# Substitutions in a nanobody directed at an oyster phosphatase

The target is a protein-tyrosine-phosphatase from Ostreidae.

Target sequence, possibly a single domain: MTWLTRRQCENYQRMDVDEILPGVFISGCSPAADKEILQRLQITHIVNMASLFGNKFPENFSYLKIEIEDSEDEEIKKHFYGVFKFVENTLTLGGRVLIHCNAGVSRAGTMVTAYVMKSKGMNLKDALKFVRSRRKNNPVTPNDGFLRELKKFERQLISVKVIK

Starting nanobody (VHH), numbered sequentially along the chain: QVQLQESGGGLVQPGGSLRLSCAASGFTSKRSLISWVRQAPGEGREWVSTITSRSGTTYYADSVEGRFTIARDNVKNTLYLLMDSLKSDDTAVYYCASGDPYPNFDYEIYWGQGTQVTVSS

Structure prediction before any mutation:
């Protein structure tokens, strides 16, 4: 076994990929284009939210491609439950899922935040704080339209008593 | 459509071994996960082991790693779980399960009927 240098270990630990919940990862596009990193993290499924970024390894991973721009006009909430089902079923089968966009801050950040709200019963403020505590180097920052969509989702979750 | 049928369960003594089988058919995606999931009486489902359908990469829950081996016979389209060094905590109904995310992102889990494994002295 080759011993890694301190600098190599530090670089590995600072890759633009973070585990937000057990088996649920967020990243920008660079880790999503690196098969070796994906395999080392034991990723099995990928949610690709970067419209102009292709699914790089379709023979190795199962993809859910969400065609969405990082734009305030996008209706991102309509994709929440489809992604939640993809994530939940992957985790049930022992898989691990990466949710990514270009920078891993707005589109993927919104999606992961919504998932934390639903799966952990957190309001929007607490879910954002939680996700940011796990992704410090490139903090989740939904655009203003996505924030409005997350607030609508929060009201839905309150109405069905997932959040209190 | 996916069809899964488990067999090979039974009663064994602690420290014993058992081999479960799952006959699988109807997969439309080569990227499906094929998994063993167990449920002890009065408890929720606990994931045990997974093999990826195309690459054959294997994964194990911490509680079974080193004792259980998942394997696939692609010719017979059969999934196996070899269980060694069995403990009373391994007593459960064992299910073969698989998901197929195609065609329209309707990701459904298909479950077998289950096979009972009982580890008791």
């Amino acid at each position: 076994m080759t011993w890694l240098t301190r600098r190599q270990c530090e670089n590995y630990q600072r890759m633009d990929v973070d585990e937000i919940l057990p088996g649920v990862f967020i990243s920008g596009c660079s880790p999503a284009a690196d098969k070796e990193i994906l395999q080392r993290l034991q990723i099995t499924h990928i949610v690709n939210m970067a419209s102009l970024f292709g699914n790089k390894f379709p023979e190795n991973f199962s993809y859910l491609k969400i065609e969405i721009e990082d734009s305030e006009d996008e209706e991102i909430k309509k994709h929440f439950y489809g992604v939640f089902k993809f994530v939940e079923n992957t985790l049930t089968l022992g898989g691990r899922v990466l949710i990514h966009c270009n920078a891993g801050v707005s589109r993927a950040g919104t999606m992961v935040t919504a998932y934390v709200m639903k799966s952990k019963g957190m309001n929007l403020k607490d879910a954002l704080k939680f996700v940011r505590s796990r992704r410090k180097n490139n903090p989740v920052t939904p655009n203003d339209g996505f924030l409005r969509e997350l607030k609508k989702f929060e009201r839905q979750l309150i109405s069905v008593k997932v959040i209190k | 459509q996916v069809q899964l049928q488990e067999s090979g369960g039974g009663l064994v003594q602690p420290g014993g071994s058992l081999r479960l089988s799952c006959a699988a058919s109807g997969f439309t995606s080569k990227r499906s996960l094929i998994s063993w999931v167990r449920q002890a009486p009065g408890e929720g489902r606990e994931w045990v082991s997974t093999i990826t359908s195309r690459s054959g990469t294997t994964y194990y829950a911490d509680s079974v790693e080193g004792r259980f081996t998942i394997a696939r016979d692609n010719v017979k389209n059969t999934l196996y779980l070899l269980m060694d060094s069995l403990k009373s905590d391994d007593t459960a109904v064992y299910y073969c399960a698989s998901g197929d995310p195609y065609p329209n992102f309707d990701y459904e889990i298909y479950w077998g009927q289950g096979t009972q494994v009982t580890v008791s002295s």

All structures and changes in binding described here are computed predictions, not measurements.

## Round 1: R54S

R54S, in the nanobody's CDR2, is predicted to improve binding. The arginine forms a salt bridge with target E59 and hydrogen-bonds to its backbone, whereas serine only grazes target E59 and N60. Binder Y59 also loses contact with target T44. These losses do not explain the gain, although confining a long, flexible arginine may cost more than its bonds return. R54S joins the baseline, the best design so far, on which each subsequent variant is built.

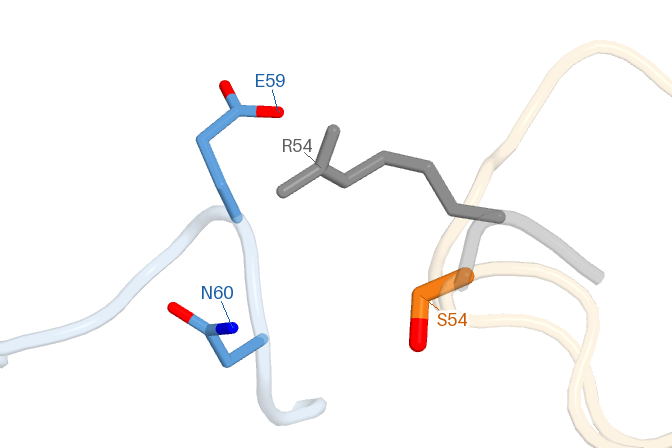
R54S beside target E59 and N60, with the old side chain in gray, the new one in orange and target residues in blue. Here and below, any dashes link polar atoms that lie close in one sampled model; the discussion ignores those that don't recur across predictions.

## Round 2: L33I

L33I, in CDR1, is predicted to be neutral. Both isomers rest against target T44, H45 and L93, suggesting that this patch accepts either branching pattern in an aliphatic side chain of this size. The baseline keeps leucine.

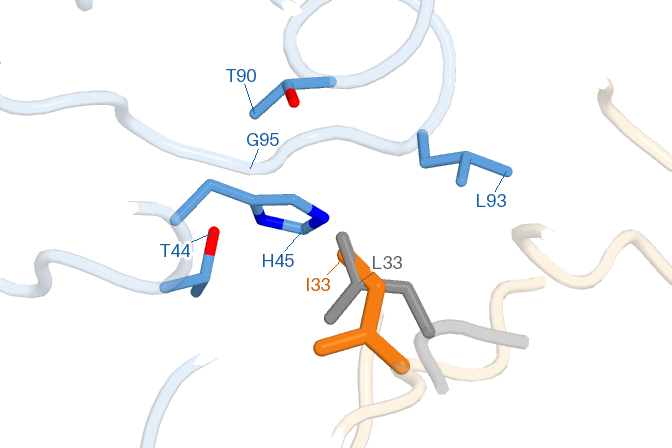
L33I among target T44, H45, T90, L93 and G95.

## Round 3: L33Y

With L33Y, predicted affinity falls sharply. No reliable binding geometry emerges, so the tyrosine's contacts are unknown. Its rigid, hydroxyl-bearing ring is plausibly too large for the space leucine occupies against target T44, H45 and L93. The substitution is dropped.

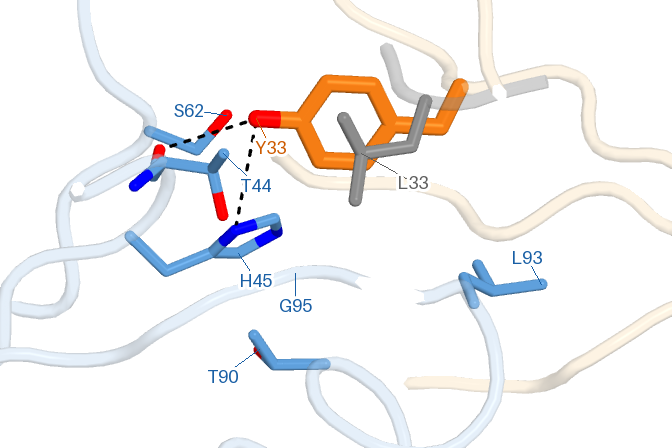
L33Y with nearby target residues, including T44, H45 and L93.

## Round 4: P103M

The CDR3 substitution P103M is predicted to impair binding. Neither residue touches the target consistently, so contacts offer no explanation. Proline restricts the backbone and may help hold the loop in a useful shape. It stays in the baseline.

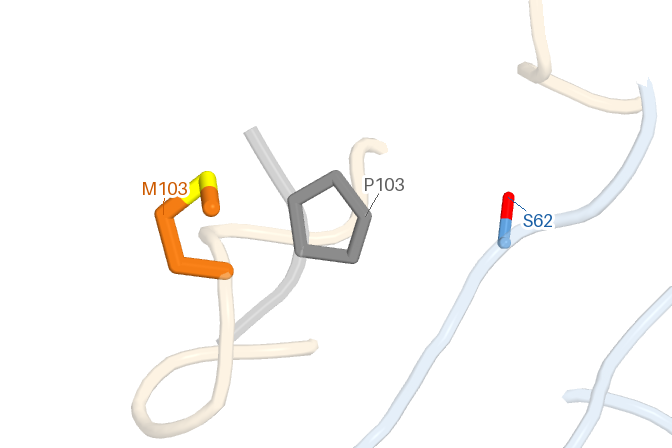
P103M near target S62.

## Round 5: S35I/S98V

Together, S35I in CDR1 and S98V in CDR3 are predicted to be strongly deleterious. In the baseline, binder S35 lies against target L93 and hydrogen-bonds to its backbone, while binder S98 just brushes the same leucine. The variant cannot be placed on the target with confidence. Isoleucine lacks the bonding hydroxyl, and both branched replacements may crowd the site, but their effects cannot be separated. Both serines remain.

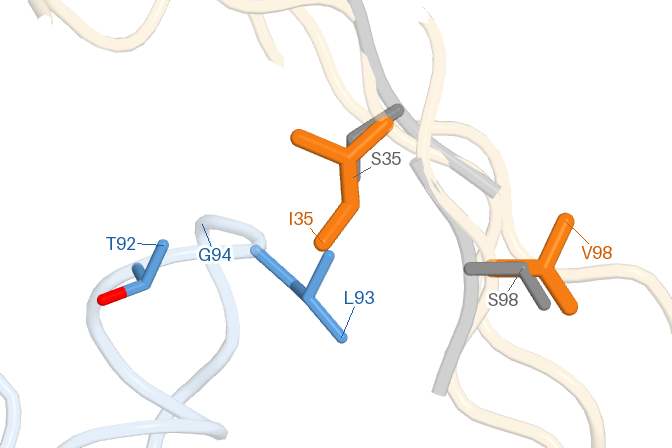
S35I/S98V superimposed on the baseline pose, beside target T92, L93 and G94.

## Round 6: R31N/F105Y

Predicted affinity rises with R31N in CDR1 and F105Y in CDR3. Binder R31 hydrogen-bonds to the backbone of target P58 and, through its own backbone, to target S62. Asparagine preserves these bonds, adds another to the backbone of target F61, and nestles against F61 and S62. Next door, binder K30 gains a salt bridge with target E59. Neither aromatic residue at binder position 105 makes a persistent contact.

A short amide is well suited to pairing with exposed backbone, which offers a possible explanation, but neither substitution is tested alone. Both enter the baseline.

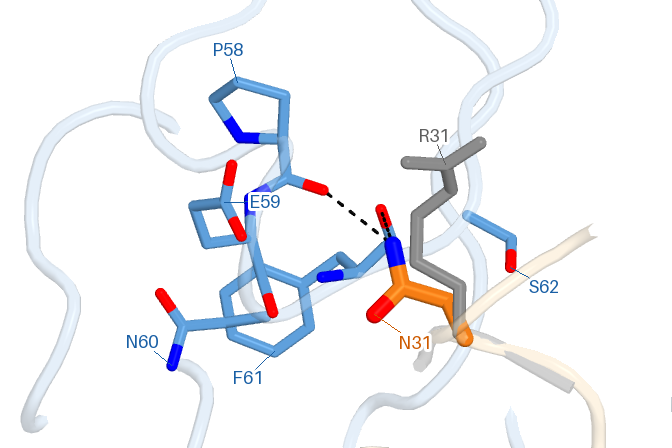
R31N alongside target P58, E59, N60, F61 and S62.

## Round 7: S54Q/E108A

Combining S54Q in CDR2 with E108A in CDR3 is predicted to diminish binding. Glutamine, like serine, makes only glancing contact with target E59. Alanine gives up the salt bridge to target K85 and scarcely reaches target N89. Elsewhere, binder N31 gains contact with target N60, and binder Y105 with target H79. The lost charge pair is a likely cause of the decline, although S54Q may contribute. Neither is carried forward.

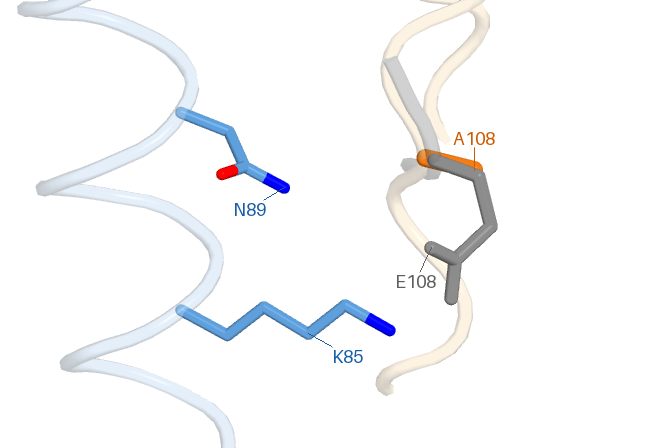
E108A facing target K85 and N89.

## Round 8: S35M

S35M is predicted to impair binding severely. The complex has no dependable model, and this time the change at position 35 stands alone. Methionine cannot reproduce serine's hydrogen bond to the backbone of target L93, and its length probably obstructs such a close approach. The baseline is unchanged.

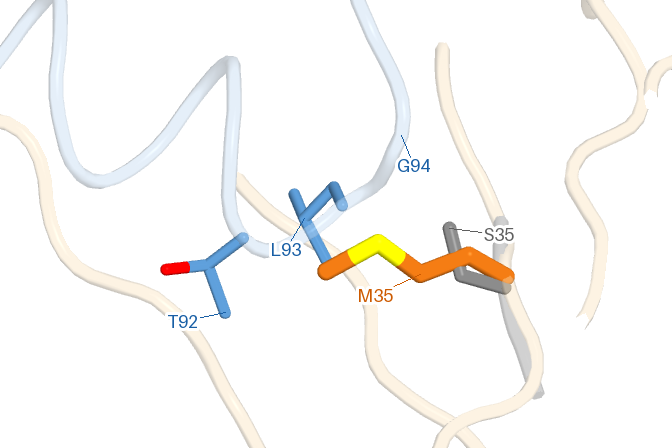
S35M overlaid on the baseline pose, with target T92, L93 and G94.

## Round 9: G99Y

G99Y, in CDR3, is predicted to be deleterious. Glycine hardly meets target L93, whereas tyrosine lies across target N89, T90 and L93, and binder P101 gains contact with target F86. However, binder Y107 loses its packing against target F86 and N89, as does binder N31 against target F61. The added ring appears to win its contacts by displacing established ones. Glycine is retained.

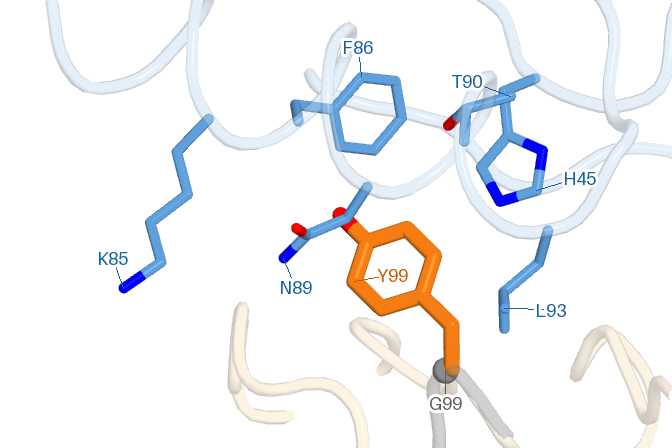
G99Y with target residues including F86, N89, T90 and L93.

## Round 10: S35Y/E108P

Predicted affinity falls steeply with S35Y/E108P, and the variant's placement is too uncertain to assign contacts. The pair removes both the serine that bonds to the backbone of target L93 and the glutamate that pairs with target K85. Tyrosine is probably too bulky at position 35, and proline may also distort CDR3, though their shares of the loss are unknown. Both are discarded.

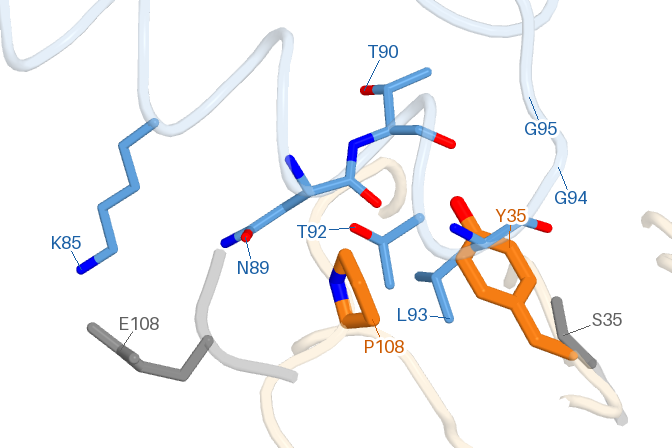
S35Y/E108P laid over the baseline pose, near target K85, N89, L93 and G94.

## Round 11: Y59E

In CDR2, Y59E is predicted to diminish binding. The tyrosine leans on target Q42, and glutamate exchanges that packing for a hydrogen bond to the same residue. Binder N31 meanwhile gains contact with target N60 but loses its backbone hydrogen bond to target S62. A bond that competes with water may be poor compensation for a broad aromatic surface. The baseline keeps tyrosine.

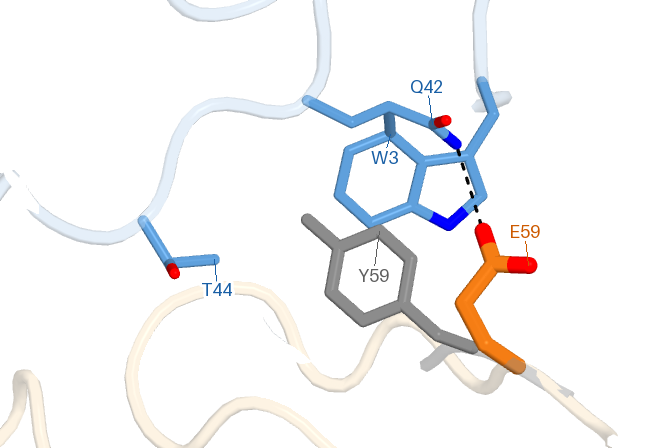
Y59E near target W3, Q42 and T44.

## Round 12: Y107L

Y107L, in CDR3, leaves predicted affinity essentially unchanged. Tyrosine hydrogen-bonds to target H45 and contacts target H45, F86, N89 and T90. Leucine instead sits against target K85 and F86, while its backbone keeps a hydrogen bond to target N89 and adds one to K85. The new interactions seem to offset those lost, implying that the ring is not essential. Tyrosine remains in the baseline.

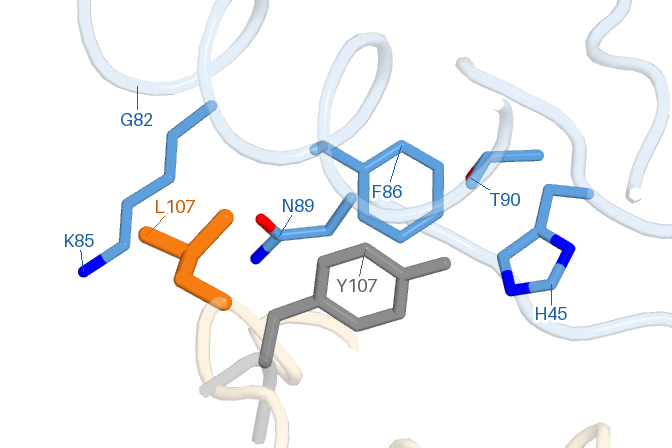
Y107L among target H45, K85, F86, N89 and T90.

## Round 13: L33F

L33F is predicted to impair binding. Phenylalanine keeps leucine's contacts with target T44, H45 and L93 and extends to target G94 and G95, while binder P103 reaches target Y63. Yet binder K30 loses its salt bridge to target E59, and binder N31 loses both its hydrogen bond and its packing with target F61. The larger ring may push CDR1 out of position, consistent with the tolerance of isoleucine and the heavier penalty for tyrosine. Leucine stays.

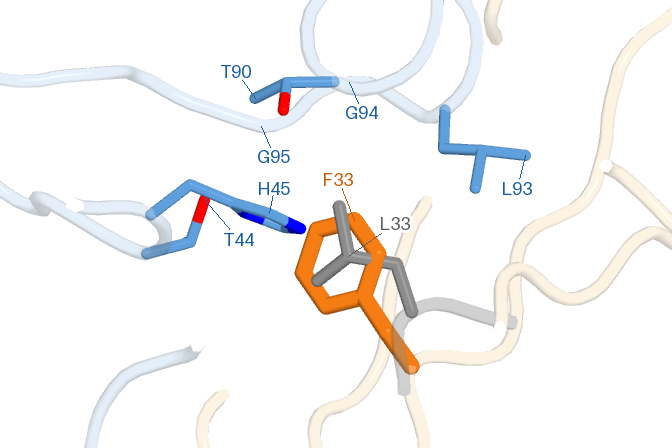
L33F beside target T44, H45, L93, G94 and G95.

## Round 14: S35D

S35D is predicted to diminish binding greatly, and no trustworthy arrangement of the complex results. Although fairly small and polar, charged aspartate cannot donate a side-chain hydrogen bond as serine can, and burying it against target L93 is probably costly. Polarity alone appears insufficient here, and serine is kept.

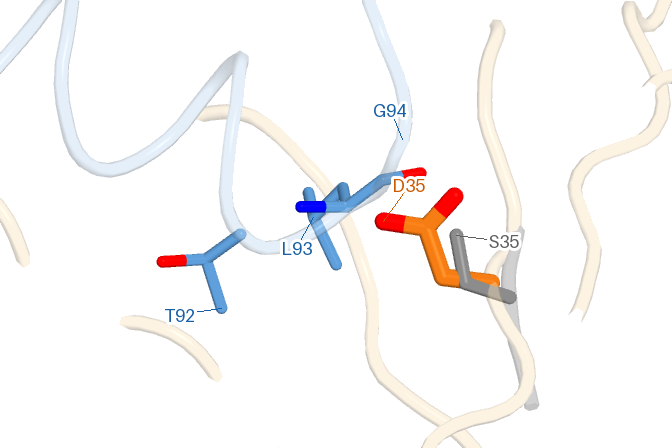
S35D superimposed on the baseline pose, next to target T92, L93 and G94.

## Round 15: E108D

E108D is predicted to boost binding. Aspartate maintains the salt bridge with target K85 using a side chain one methylene shorter. Binder P103 now settles against target F86, and binder Y105 against target H79. The shorter link may draw CDR3 closer to the helix bearing these target residues. E108D joins the baseline.

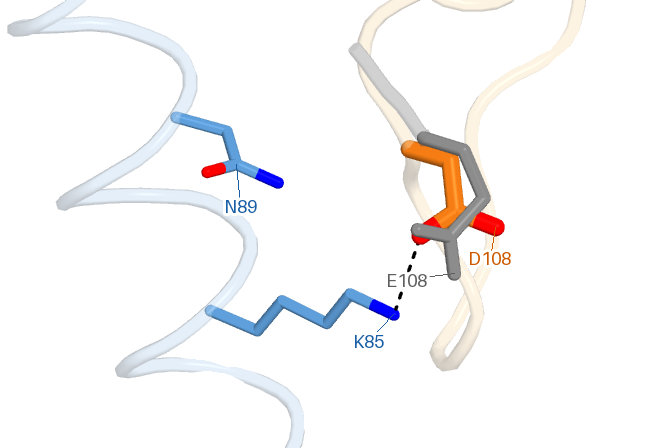
E108D facing target K85 and N89.

## The design with R31N/R54S/F105Y/E108D

The best design overall carries R31N/R54S/F105Y/E108D. Its predicted binding is far better than that of the starting nanobody, and its interface is modelled with moderate confidence.

Final sequence: QVQLQESGGGLVQPGGSLRLSCAASGFTSKNSLISWVRQAPGEGREWVSTITSSSGTTYYADSVEGRFTIARDNVKNTLYLLMDSLKSDDTAVYYCASGDPYPNYDYDIYWGQGTQVTVSS

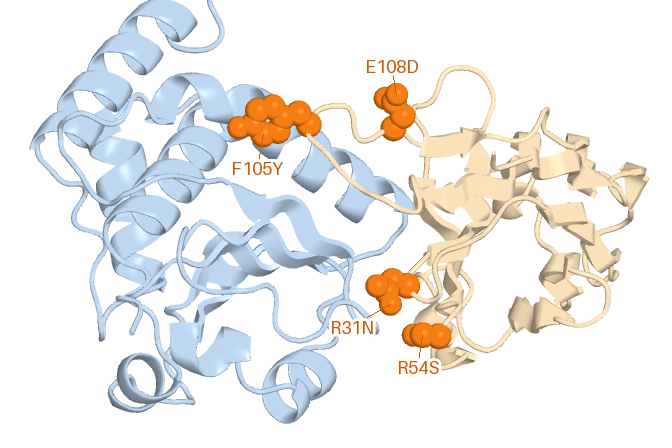
The final complex, with the target in pale blue, the binder in pale orange and side chains that differ from the start as orange spheres.

## What the target asks of a binder

The predictions favor a close fit around target L93. Binder S35, W47 and T50 hydrogen-bond to its backbone, while binder L33, I109 and W111 supply nonpolar surface against it or neighboring T92. Position 35 is best left as serine, since every variant replacing it fares far worse. Position 33 suits leucine or isoleucine, and aromatic bulk is disfavored there and at position 99, even when it adds contacts.

Along the target helix from H79 to N89, the predictions favor an acid at binder position 108 opposite target K85, with aspartate ahead of glutamate. Position 107 accepts tyrosine or leucine, and position 103 prefers proline to methionine. In the final model, binder Y105 hydrogen-bonds to target H79 and also covers target L64, I66 and G82.

Near the target stretch from P58 to S62, short polar side chains are favored over arginine: serine at binder position 54 and asparagine at 31, the latter supported only in combination with F105Y. Opposite target Q42, binder position 59 prefers tyrosine to glutamate. Throughout, the predictions caution against larger side chains that gain local contacts at the expense of those already made by CDR1 and CDR3.